# Side-chain swaps in a minibinder for an ATP-grasp domain-containing protein

The starting design was a 71-residue minibinder that lay against an ATP-grasp domain-containing protein from Hyphomicrobiales, using its first helix and its sheet.

Target: MAQSDFVRYSGGMTQDQDIPNNVKRAVEKVLRDRLGPAGFSGADIRADRDVDGDPILLVDVNYNFVDRPISSKITFGLPTEVRKALISLGESRFPQIRHHFNEQQKIAS

Starting design: PIIEKEVSEEEVMSEVLKQIRKFKESDEDFKLILNSGDERYEILFKKDGEITVLYLKDENGIPFKMYISLN

The predicted pose of the binder on its target:
């Protein structure tokens, strides 16, 4: 976790200082590049804790409906790709990626 | 309960989403086994509010989770 008092010494609120804009942009780029075929429409990224109390980056991914199947290769491997980008920027928190699919999204017959 | 199906690789995620839709109406955790050629996906479904949590293993046998909601 990067600690910086440089510009944002605003009373020790770590949420704002915990996610630099560079980190957010890098995560968004990985998501857009990888999830484009699945209908990626945007993501919200926040500092949070999981159910065990461990610090995480909570990534809520939103999708538009696409009239084709979504590949498991792009979804199952996504946390690893996001984690690689985070590590390269010195961000040690693990991403928890929540996928908000449209209920009508492709159902196999 | 355990459900086992044969699917093509292109159908894996679609089948997972189909099962999530059915699971939203269920009271019980269940296990889905999808066989796709030489690949075998064993997925445990649990609810966490409106989120379905899928417990899987990666190629090295290491557990990981996916979090999915249908809206």
């Amino acid at each position: 976790m990067a600690q910086s008092d440089f510009v944002r010494y605003s009373g020790g609120m770590t949420q704002d200082q915990d996610i630099p804009n560079n980190v957010k942009r890098a995560v968004e780029k990985v998501l857009r590049d990888r999830l484009g075929p699945a209908g990626f429409s945007g993501a919200d990224i926040r500092a949070d804790r999981d159910v065990d109390g461990d610090p995480i980056l909570l990534v809520d991914v939103n999708y538009n409906f696409v009239d084709r199947p979504i590949s498991s290769k792009i979804t199952f491997g996504l946390p690893t790709e996001v984690r690689k980008a985070l590590i390269s920027l010195g961000e040690s928190r693990f991403p928890q990626i929540r996928h908000h699919f449209n209920e009508q999204q492709k159902i196999a017959s | 309960p355990i459900i086992e199906k044969e699917v093509s690789e292109e159908e894996v995620m679609s089948e997972v989403l189909k099962q999530i839709r059915k699971f939203k109406e269920s009271d019980e955790d269940f296990k889905l086994i999808l066989n796709s050629g030489d690949e075998r996906y064993e997925i445990l479904f649990k609810k966490d509010g409106e989120i379905t949590v899928l417990y899987l293993k990666d190629e090295n046998g290491i557990p990981f989770k996916m979090y999915i909601s249908l809206n």

Binder strand 5 paired with a target strand through backbone hydrogen bonds from Y67, S69 and N71 to target H99, F101 and E103. Binder helix 1 reached target I70, S72, F101 and Q105, while binder V12, Y41, L56 and M66 gathered around target F76.

All structures and changes in binding described here were computed, and none was measured. Each mutant carried one swap and was compared with the template, meaning the best design up to that point.

## L17F

Binder L17, on helix 1, lay against target F101 and Q105. With L17F, the binder was predicted to bind about as well as before, and the template stayed. The ring touched target F101 and E103, but binder M13, S14 and K18 each lost a contact, so gains and losses may have cancelled.

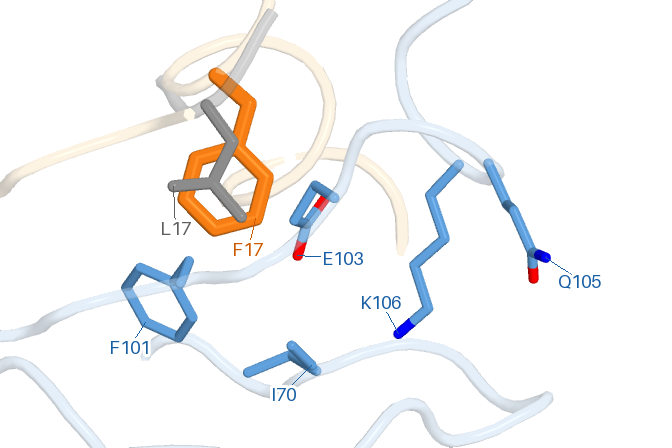
L17F near target I70, F101, E103 and Q105, with the old side chain gray, the new one orange and target residues blue. The close-ups each come from a single predicted structure, whose polar contacts are dashed; the discussion ignores those that don't recur across predictions.

## M66Q

Binder M66, on strand 5, rested on target T75 and F76. In short, the prediction for M66Q was far worse. Glutamine only grazed T75, the binder shifted, and helix 1 lost contacts with target I70, S72 and F101. A polar amide was probably a poor substitute for methionine on this greasy patch.

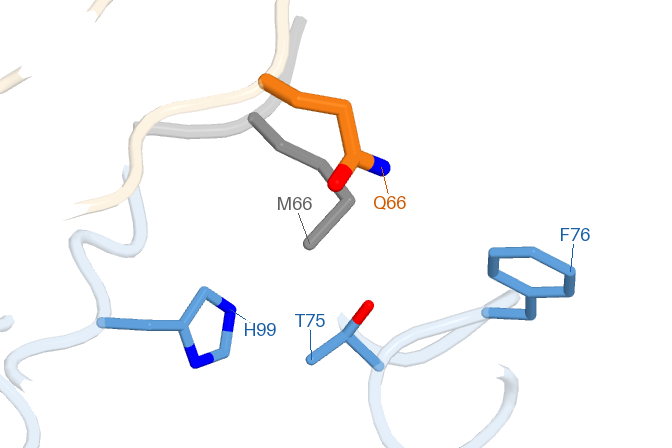
M66Q with target T75, F76 and H99.

## L56V

Binder L56, on strand 4, touched target F76. In the L56V mutant, modelled binding was about as strong as in the template, which was kept. The shorter valine made no lasting target contact, while binder M13 now reached F76. Leucine's contribution was apparently small or easily replaced.

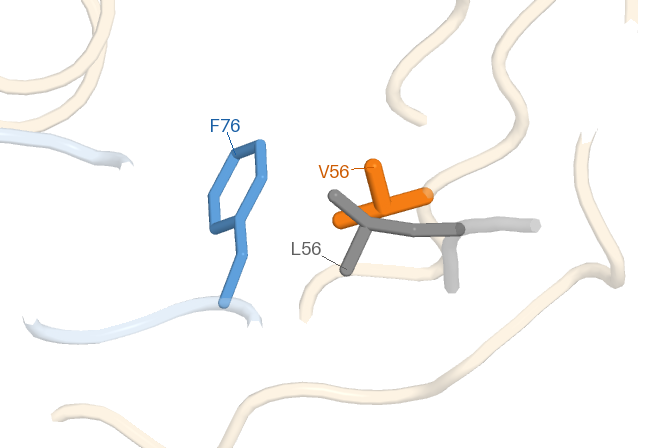
L56V with target F76.

## S14Q

Binder S14, on helix 1, sat against target A108. When S14Q was applied, binding was expected to weaken. Glutamine merely brushed target K106 and I107, and binder M66 lost target T75. The longer polar chain may have given up a small contact without finding a firm replacement.

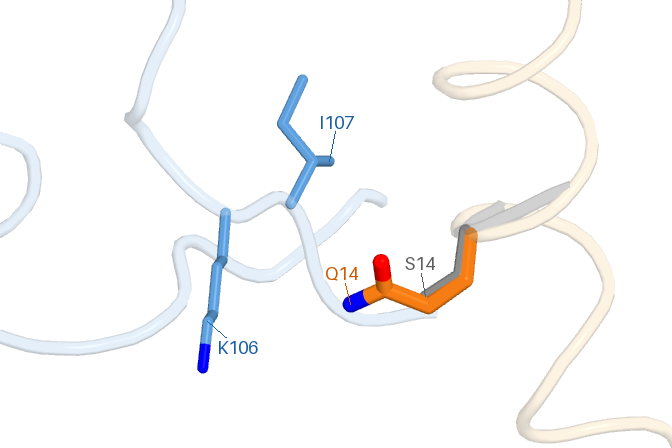
S14Q near target K106 and I107, with the old binder laid onto the new pose.

## M13Y

Binder M13 reached from helix 1 to target I70, S72 and F101. Against the template, M13Y lost heavily on predicted affinity. No reliable bound arrangement emerged. A rigid, bulky ring may not have fitted where flexible methionine did.

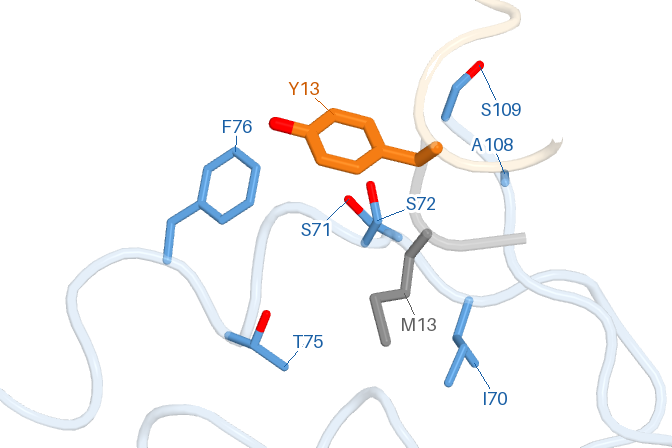
M13Y with target I70, S72, T75 and F76.

## L70E

Binder L70, near the end of strand 5, lay on target F101 and E103. As for L70E, the binder was predicted to bind far worse. It could not be placed with confidence. Losing nonpolar cover for F101 was a likely cause, perhaps compounded by a negative charge near E103.

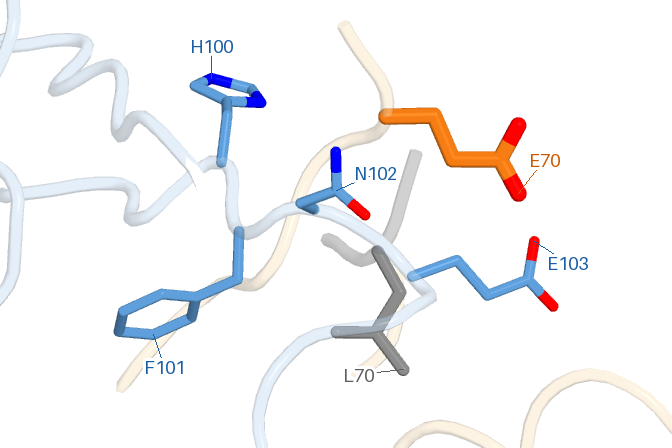
L70E, laid onto the template's pose, near target H100, F101 and E103.

## L70A

L70A trimmed that same binder leucine, the neighbor of target F101 and E103, to a methyl group. The computed verdict was far worse. Again the binding mode was uncertain. Since alanine carries no charge, the loss of leucine's nonpolar bulk could explain both results.

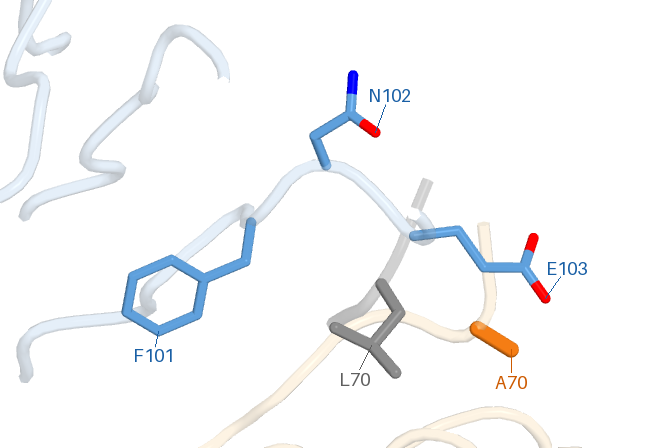
L70A, laid onto the template's pose, near target F101, N102 and E103.

## Y67V

Binder Y67, on strand 5, covered target Q96, I97 and R98 and shared a backbone hydrogen bond with H99. In the Y67V mutant, predicted binding was weaker than in the template. The binder moved: valine paired with target H99 and F101 and touched H100. Binder D58 gained target P79 and T80, but helix 1 lost contacts with I70 and S72. The broad ring had probably helped hold the strands in register.

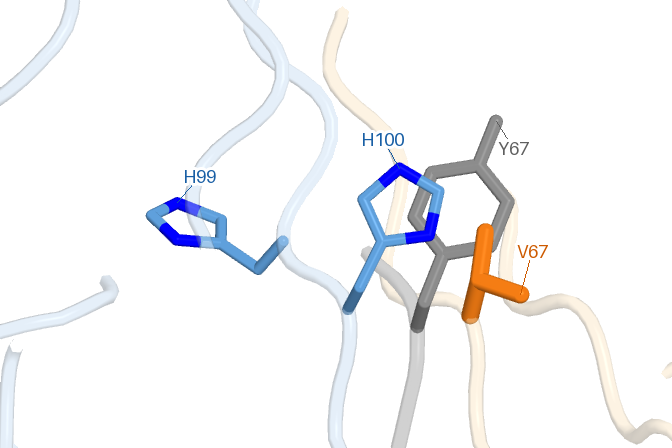
Y67V near target H99 and H100, with the old binder laid onto the new pose.

## S14W

S14W replaced the binder serine beside target A108 with the largest aromatic side chain. With this swap, binding was expected to remain about the same, and the template stood. Tryptophan spread across target R68, P69 and Q105 through A108, while binder S69 lost its hydrogen bond to target H100. Added surface contact need not mean better predicted affinity.

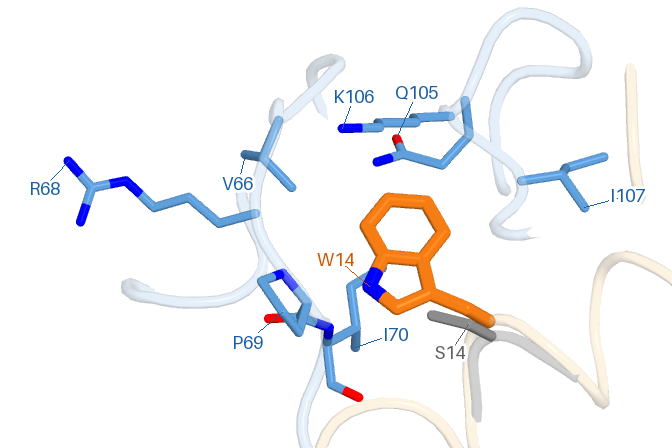
S14W with target R68, P69, Q105, K106 and I107.

## L56Y

L56Y put tyrosine where binder leucine had touched target F76. This mutant beat the template on predicted affinity and replaced it. Tyrosine kept the packing and added a hydrogen bond to the F76 backbone. Binder M13 and I43 also reached F76, although S14 and K18 lost their contacts. The ring and hydroxyl likely supplied a reach and a polar anchor that leucine and valine both lacked.

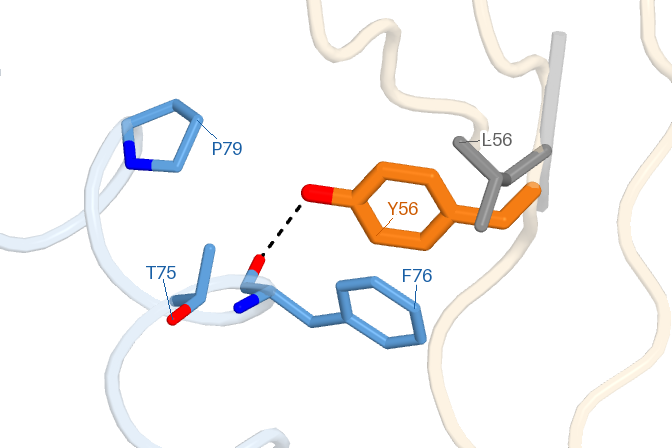
L56Y with target T75, F76 and P79.

## K65I

Binder K65, on strand 5, only skimmed target P79. With K65I, the binder was predicted to bind far worse. Isoleucine had no consistent target contact, and so small a change at the interface did not explain the drop.

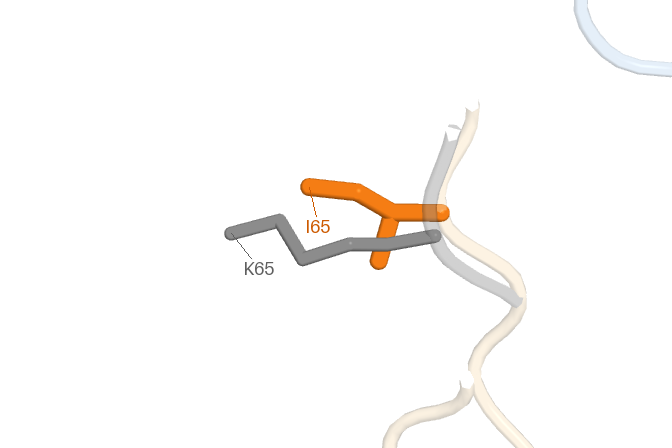
K65I, with no target residue close enough to draw.

## L17E

In the Y56 template, binder L17 rested on target F101. Put briefly, the forecast for L17E was far worse. No dependable pose was found. Unlike leucine or phenylalanine, glutamate would pay to shed its water against an aromatic ring, which probably accounted for the loss.

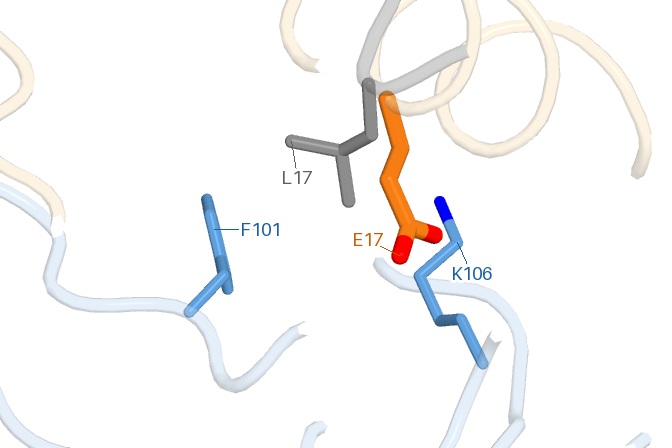
L17E, laid onto the template's pose, near target F101 and K106.

## S69M

Binder S69 made backbone hydrogen bonds with target H99 and F101 and touched H100. In the S69M mutant, computed binding was far weaker than in the template. Methionine retained all these contacts, so they left the result unexplained.

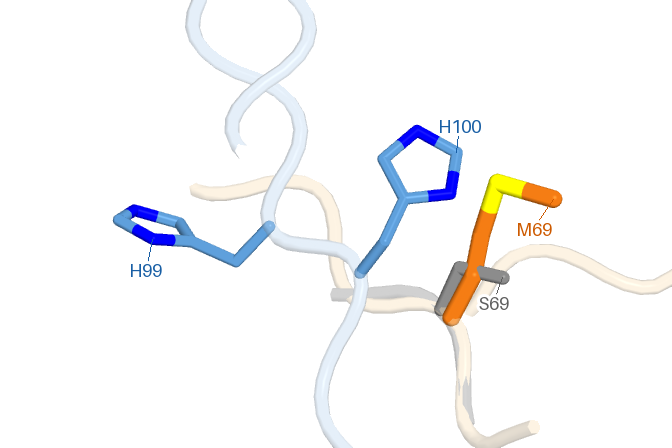
S69M with target H99 and H100.

## I51F

Binder I51, on strand 4, hardly reached target R98. When I51F was applied, binding was expected to strengthen, and this mutant became the template, carrying Y56 forward. Phenylalanine lay against target R98 and H100, though binder Y67 lost its packing on target I97. Aromatic rings pair well with the flat groups of arginine and histidine, a plausible source of the gain.

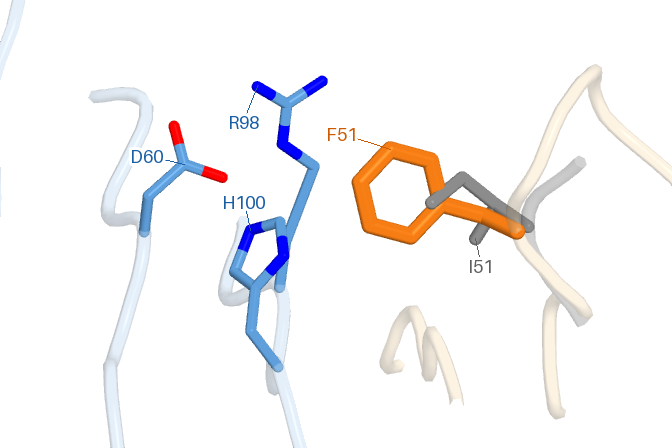
I51F with target D60, R98 and H100.

## M13L

Binder M13 by now touched target I70, S72, T75, F76 and F101. Against the template, M13L lost by a wide margin on predicted affinity. Leucine kept most of these neighbors and added target I74 but lost F76, which binder V12 picked up. Together with M13Y, this suggested that the site needed methionine's slender, flexible shape as well as its nonpolar character.

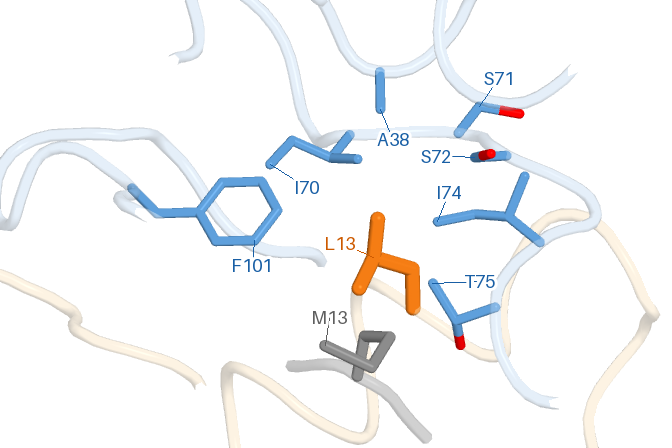
M13L with target I70, S72, I74, T75 and F101.

## L17F with F51 and Y56

L17F was tried on the current template, where binder L17 touched target F101. This time the binder was predicted to bind better, and the swap was kept. The ring contacted target I70, F101 and Q105; binder R21 gained target K106, while M13 lost F101. The intervening swaps may have positioned helix 1 so that the ring could reach I70, which it had missed before.

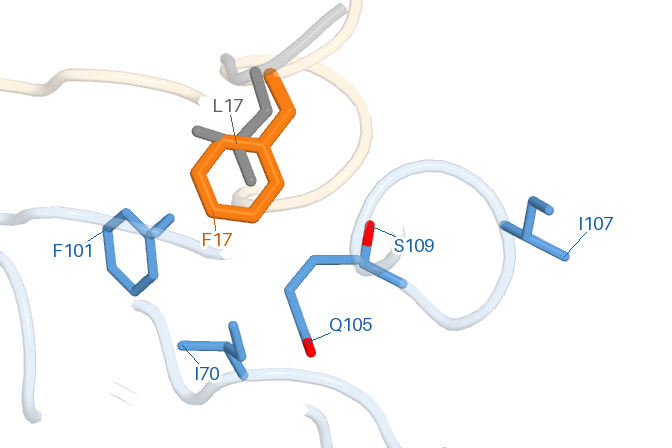
L17F with target I70, F101, Q105 and I107.

## The resulting design

The best design combined L56Y, I51F and L17F. It was predicted to bind far better than the start, with a confidently modelled interface.

Final design: PIIEKEVSEEEVMSEVFKQIRKFKESDEDFKLILNSGDERYEILFKKDGEFTVLYYKDENGIPFKMYISLN

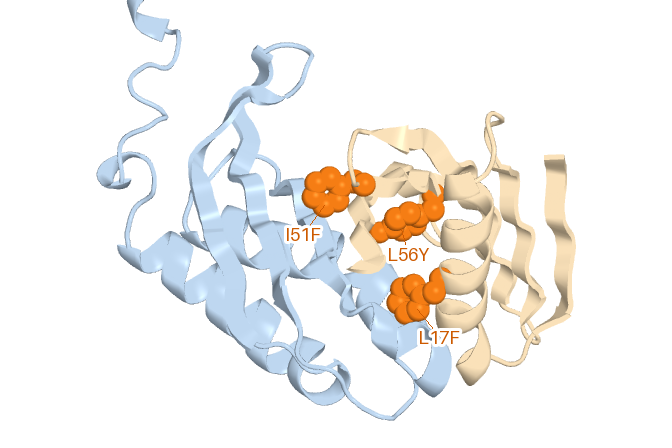
The final complex, with the target pale blue, the binder pale orange and the side chains that differ from the start as orange spheres.

## What this target wants

The predictions favored a binder strand paired with target I97 through E103, flanked by nonpolar and aromatic side chains. Around target T75 and F76, they favored methionine at binder positions 13 and 66, and tyrosine at 56 for packing plus a hydrogen bond to the target backbone. Target F101 was best covered by binder L70 and F17, the latter helping only once F51 and Y56 were present. Along target Q96, R98 and H100, binder rings at 67 and 51 were preferred.

The predictions argued against acidic residues at binder 17 or 70, glutamine at 66, smaller side chains at 67 or 70, and tyrosine or leucine at 13. Binder K65 and S69 were best left alone, though their contacts did not show why, and neither glutamine nor tryptophan at 14 improved on serine.